Mutating a minibinder against a bacterial pyrophosphokinase

The target, 2-amino-4-hydroxy-6-hydroxymethyldihydropteridine diphosphokinase: MAIAHIGLGANLGERAETIQAAIAAMRAHPAITVQKVSSLYETEPLEYPDQGWFLNGVAEIETSLAPEALLDVLLDIEHSLHRERTIRFGPRTIDLDLLLLDNQTITTGRLQVPHLRLHARAFVLIPLGEIAPDALHPVFQKTAAELYDHLDRPTIVRRFEGALAVL

The starting 80-residue binder: QLSEEDQEMFNELFDPMSDLSMSPALWKEFEKEYQQIRRSAERNGPSPESLEKQLQKFYYKYYRKYLQEDQRKKKKKKQQ

This is the structural model for those sequences.
Amino acid sequence: MAIAHIGLGANLGERAETIQAAIAAMRAHPAITVQKVSSLYETEPLEYPDQGWFLNGVAEIETSLAPEALLDVLLDIEHSLHRERTIRFGPRTIDLDLLLLDNQTITTGRLQVPHLRLHARAFVLIPLGEIAPDALHPVFQKTAAELYDHLDRPTIVRRFEGALAVL
Amino acid sequence: QLSEEDQEMFNELFDPMSDLSMSPALWKEFEKEYQQIRRSAERNGPSPESLEKQLQKFYYKYYRKYLQEDQRKKKKKKQQ
């Protein structure tokens, strides 16, 4: 059994409902127990200023899945929720990112754990710090709050006050 | 010449680092090593998986140095 942290992101359509559906899909998997889900946060889009803001959160799960099997499950959930990718940095329906898996460091062609950019992204660090304040980044040996304090000009992140997630 | 995929890997690494408030000395060291890795990749054409691992190690090396430098800078301000 391992503890994983899953980044949740949606920037198209019914953002909160899409995130709720992804969480429900994870809960339905027999090898996954969702332990905690953060508040949702809005973040400013960097590459496409005409888009609506991203909605982001983090889920803490317990799982018996091997790391690549967990990745496959996350990809299947993204596919079932009609993930669209038109360009590398373009709009997406849903992103499910494997951020941390206990204190492991994994680098394969398919899988990067810790997530390569988590330490530099306010929209990950804020919700991660909310639900896992004591978790350390295994490479930098810092908490989410400590990593956030090192950001020079962090992206604007604000708590989402819209529809409540039933989690 | 680098493939479009490889060029994007280098850009995705360079852009976030260029936004950090590194000292001029640390930035010069980073940029020198960045260009060495880039020129080597252009000559040798490593597999995408091999290049990605090399770039990840390189990125973590310099981000760790940045964290140490920034922590020392903030510690000095607090003591003054």

The site included target loop residues T107 to R117 and H137 to K142, plus nearby helical residues such as H119 and H150. The binder met it mainly through helix 3. Residues numbered above 80 belong to the target, the rest to the binder. All structures and effects here came from prediction and may not reflect real binding. Each trial modified the best design so far, called the template.

Trial 1 was L67F, at a helix 3 leucine resting against target F140, K142 and H150. Predicted affinity worsened sharply. The model could not place the binder reliably, so the cause was unclear, though the larger ring may not have fitted these surroundings.

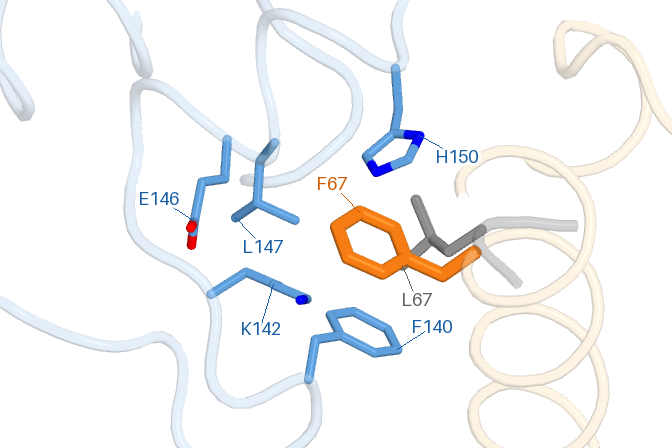
L67F near target F140, K142 and H150, with the old side chain gray, the new one orange and target residues blue. Only one of the repeated predictions is pictured each time, with dashes for its possible hydrogen bonds; the discussion ignores those that don't recur across predictions.

Trial 2 was E12R in helix 1, where the glutamate's backbone hydrogen-bonded to target R117. The short version: likely worse binding. No dependable pose emerged, but a positive charge near R117 could have been unfavorable.

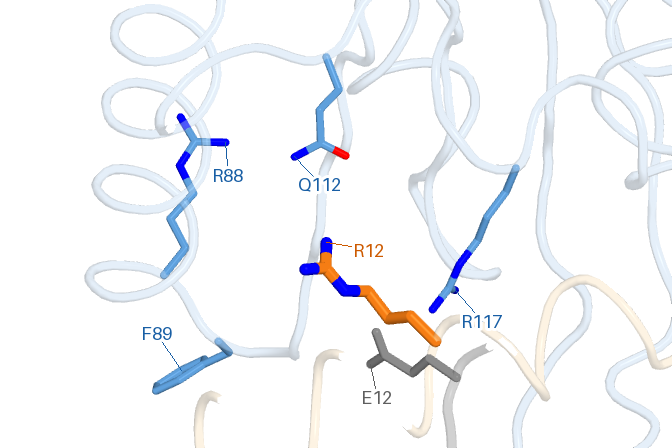
E12R with target R88, F89, Q112 and R117.

Trial 3, E12D, shortened that same residue while keeping its charge. It gave a looser predicted binder than the template, again with uncertain placement. Charge alone therefore could not explain both results; glutamate's length or its greater helix propensity may have mattered.

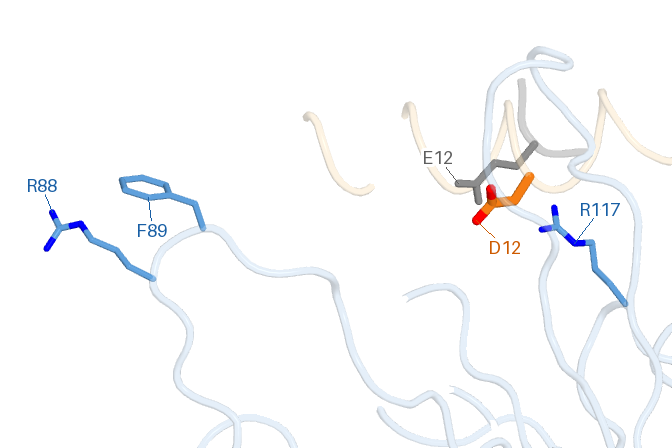
E12D with target R88, F89 and R117.

Trial 4 paired Y63W and Q71T in helix 3. Y63 had leaned on target H119 and F140, and Q71 on H150. Predicted affinity improved, and both were carried forward. W63 kept the tyrosine's partners and added A120, while T71 only grazed K142 and H150, and binder Q56 lost its hydrogen bond to T107. The broader indole plausibly covered more surface, although neither mutation was tested alone.

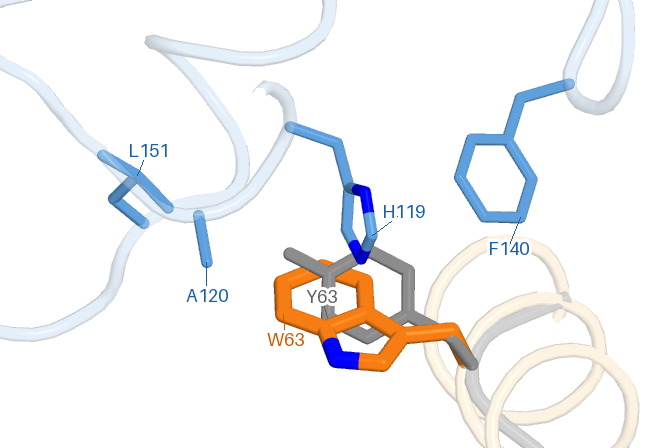
Y63W with target H119, A120, F140 and L151.

Trial 5 was Q56V, at a helix 3 glutamine that hydrogen-bonded to target Q112 and touched L116. Better binding was predicted, making this the template. Valine nestled against T107 and L116, and binder Y59 gained a hydrogen bond to the L116 backbone. A compact nonpolar group apparently suited this spot better than a flexible amide.

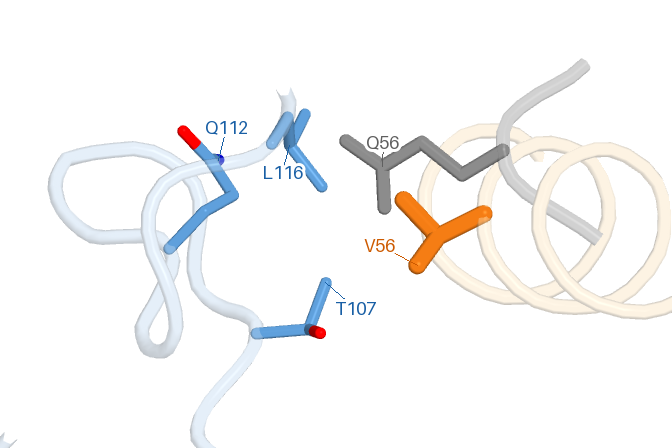
Q56V with target T107, Q112 and L116.

Trial 6 combined L13S, E52L, Y59F and K74R. L13, in helix 1, had touched target L116. In helix 3, E52 had touched T107 and hydrogen-bonded to Q112 and the G109 backbone, Y59 had both packed and hydrogen-bonded with L116 and H119, and K74 had brushed D149. The result was a much looser predicted binder. S13 only skimmed L116 and R117, L52 kept just T107, and F59 just H119. R74 bonded to the D149 backbone, and helix 1 and the following loop gained contacts, but these presumably could not offset the lost packing and hydrogen bonds.

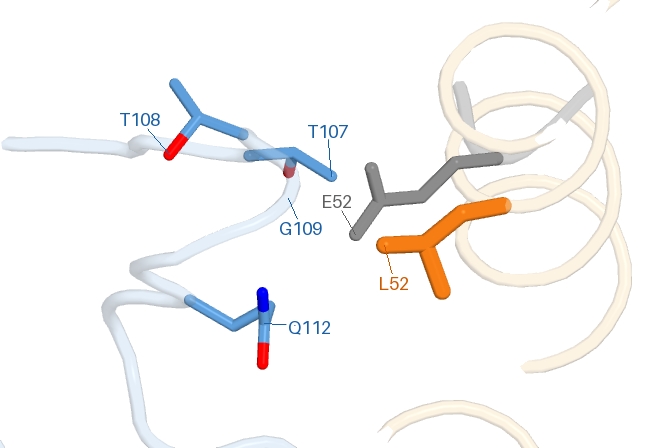
E52L with target T107, T108, G109 and Q112.

Trial 7 was R64I, at a helix 3 arginine lying against target F140. Modelled affinity improved, and the mutation stayed. Isoleucine touched the same residue, so the gain probably reflected a better match between a hydrocarbon side chain and an aromatic ring.

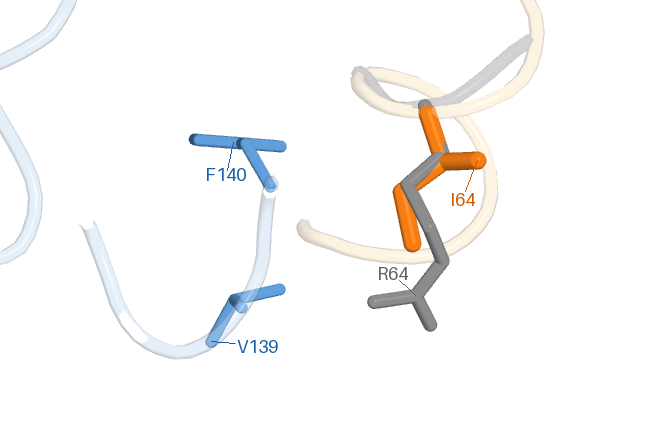
R64I with target V139 and F140.

Trial 8 combined N11T, F14L and S18A, at helix 1 positions without lasting target contacts, with L67F, where leucine still met F140, K142 and H150. Binding was likely better, and all four entered the template. The helix 1 replacements also stayed clear of the target, while F67 added L147. Target H119 now hydrogen-bonded to W63 instead of Y59, and K74 bonded to the D149 backbone. Given trial 1, the ring's fit seemed to depend on context: either the intervening helix 3 mutations or the accompanying ones could have accommodated it.

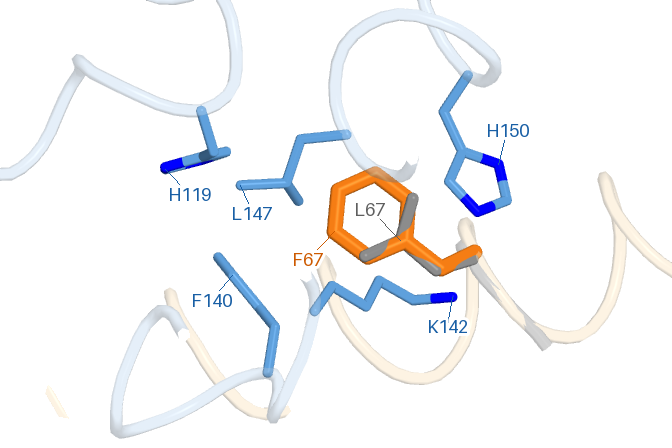
L67F with target H119, F140, K142, L147 and H150.

Trial 9 was L13T, at a leucine now only brushing target L116. The design was predicted to bind about as tightly as the template, which was retained. Threonine brushed L116 too, while V56 lost T107 and W63 lost its hydrogen bond to H119. Leucine's bulk apparently contributed little by this stage.

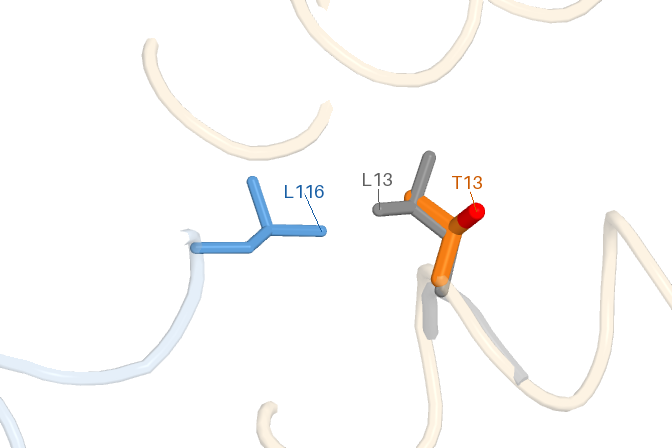
L13T with target L116.

Trial 10 combined S3A, E8D, L20A and E52I. Only E52 had held steady target contacts, with T107, G109 and Q112. Predicted affinity worsened. I52 merely skimmed T107 to G109, A20 reached L151, and A3 and D8 remained uninvolved. Binder M9 and D19 gained contacts while P16 left R117, suggesting that helix 1 had shifted. No single mutation could be blamed.

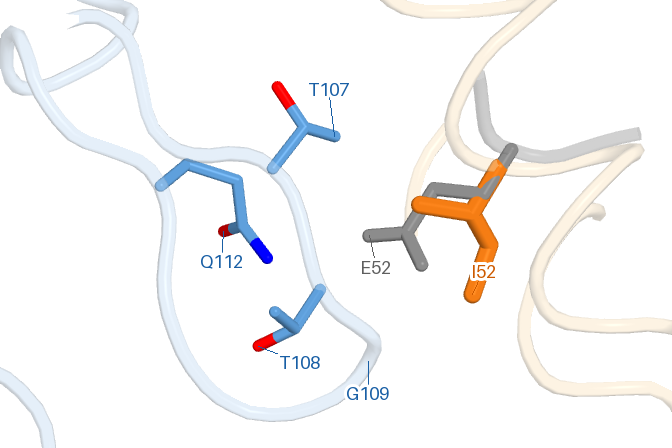
E52I with target T107, T108, G109 and Q112.

Trial 11 combined L13T, E52I and R72E. L13 had grazed target L116, E52 had its hydrogen bonds to G109 and Q112, and R72 in helix 3 had no regular partner. The forecast was better binding, and all three were kept. T13 lightly touched L116 and R117, I52 sat against T107, and E72 made no steady contact. The E52 hydrogen bonds thus appeared dispensable. Since L13T alone had been neutral, nonpolar packing at 52 or the charge reversal at 72 may have helped.

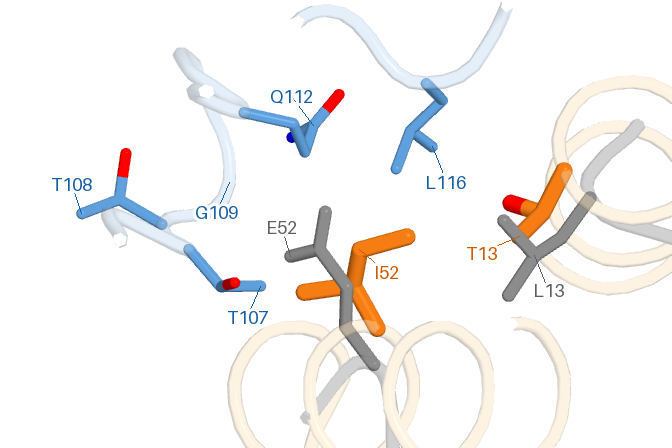
E52I and L13T with target T107, T108, G109, Q112 and L116.

Trial 12 was L20A, at a loop leucine with no persistent target contact. It yielded a looser predicted binder. Alanine had no such contact either, so the interface offered no explanation. Leucine may have supported the binder's own loop, which could also have mattered in trial 10.

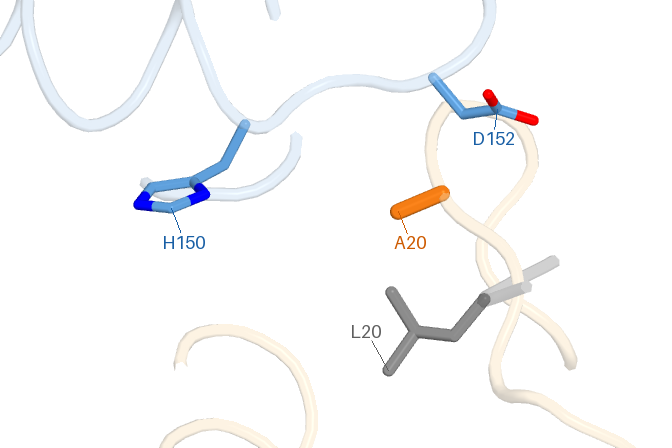
L20A near target H150 and D152, with the old binder overlaid on the new pose.

Trial 13 combined P16K, S21D, W63R and I64F. P16 in helix 1 had rested on target R117, loop residue S21 had hydrogen-bonded to D152, W63 had covered H119, A120 and F140, and I64 had touched F140. Predicted affinity fell steeply, and the model found no trustworthy arrangement. Possible causes included lysine near R117, aspartate near D152 and the loss of the indole.

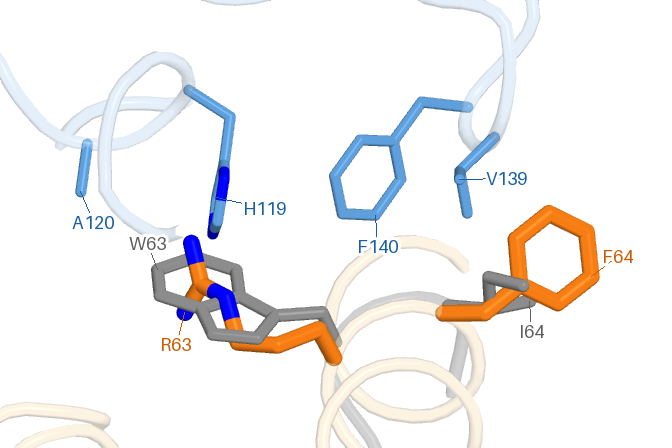
W63R and I64F with target H119, A120, V139 and F140.

Trial 14 combined P16Y, S21K, Y60M and F67W. P16 and S21 had met target R117 and D152. In helix 3, Y60 had spanned L116, H137, V139 and F140, and F67 had touched F140, K142, L147 and H150. Binding was likely far worse. Y16 met A120 instead, K21 sat near the like-charged R153, M60 traded H137 and V139 for H119, and W67 lost F140. Binder K53, D70 and K74 also lost contacts, despite gains elsewhere that included an E12 salt bridge to R117. Repulsion and poorer aromatic packing could both have contributed.

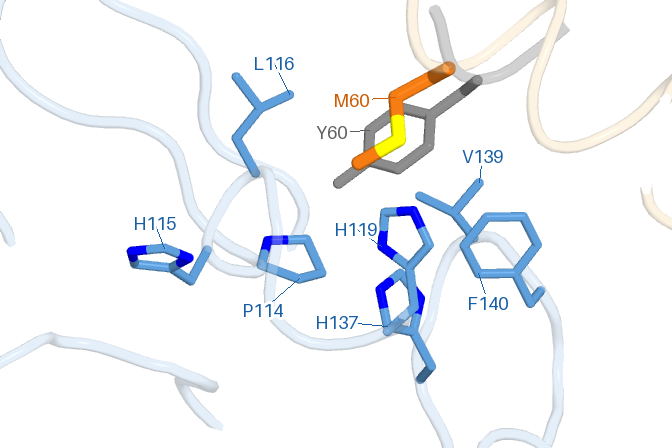
Y60M with target L116, H119, H137, V139 and F140.

Trial 15 paired F10L, at a helix 1 position without steady target contact, with Y60Q, at the tyrosine spanning target L116 to F140. The expected result was weaker binding. L10 stayed off the target, and Q60 kept only V139 and F140. I52 gained Q112, but K53 and Y59 lost their hydrogen bonds to the target backbone. Like methionine, glutamine probably could not replace the broad ring, though F10L may have shared the blame.

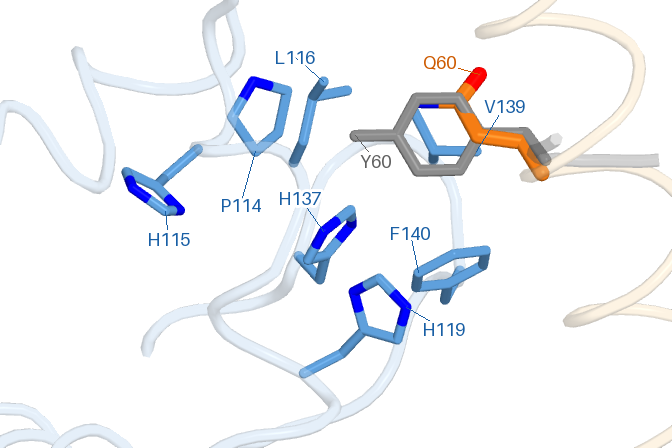
Y60Q with target L116, H137, V139 and F140.

Trial 16 was M17A, at a helix 1 methionine that made no sustained target contact. Predicted affinity worsened greatly. Alanine made none either, but W63 lost A120 and F67 gained H119. Those small shifts hardly explained the drop; methionine may have braced the binder's fold.

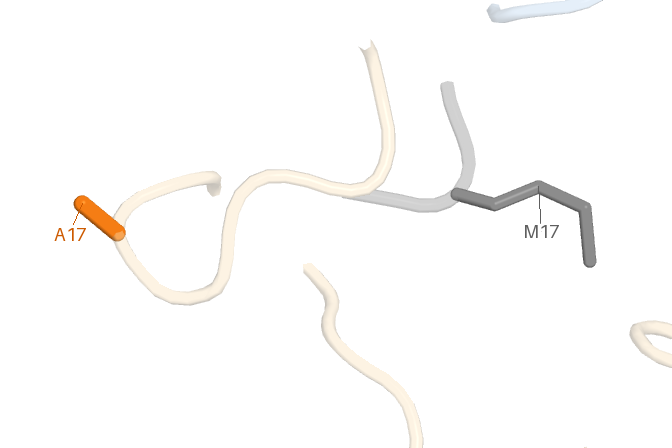
M17A with the old binder overlaid on the new pose and no target residue close enough to draw.

The best design came from trial 11, with a confidently modelled interface and far better predicted binding than the start. It carried N11T, L13T, F14L, S18A, E52I, Q56V, Y63W, R64I, L67F, Q71T and R72E.

Its sequence: QLSEEDQEMFTETLDPMADLSMSPALWKEFEKEYQQIRRSAERNGPSPESLIKQLVKFYYKYWIKYFQEDTEKKKKKKQQ

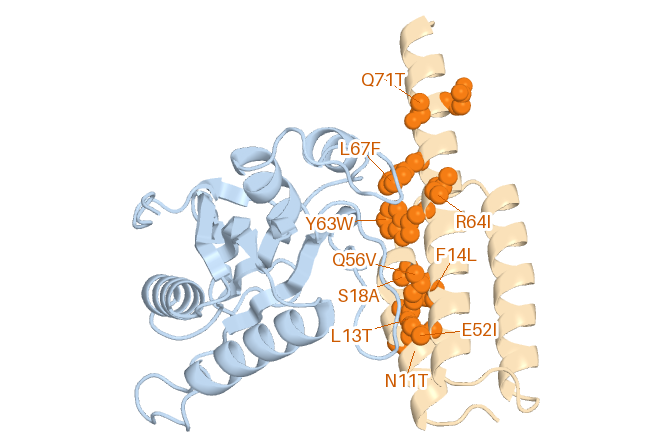
The final complex, with the target pale blue, the binder pale orange and mutated side chains as orange spheres.

Overall, the predictions favored a largely hydrophobic helix 3 face. Binder Y59, Y60, W63 and F67 laid aromatic rings across target L116, H119, F140 and H150, though phenylalanine at 67 worked only in a changed context. Branched nonpolar residues suited 56, beside T107 and L116, and 64, beside F140, the two gains isolated by single mutations. Isoleucine at 52 was compatible with the T107 edge. Hydrogen bonds surrounded this core, from binder E49 and K53 to the 107 to 109 loop, from Y66, D70 and K74 to D149 and H150, and from S21 to D152.

The predictions also favored keeping E12 near R117 and the large side chains of M17 and L20, despite those two lacking steady target contacts. Evidence from combined mutations argued more tentatively against removing the rings at 60 and 63 or the hydroxyl of Y59, replacing P16, enlarging 67 to tryptophan, or putting either charge at 21.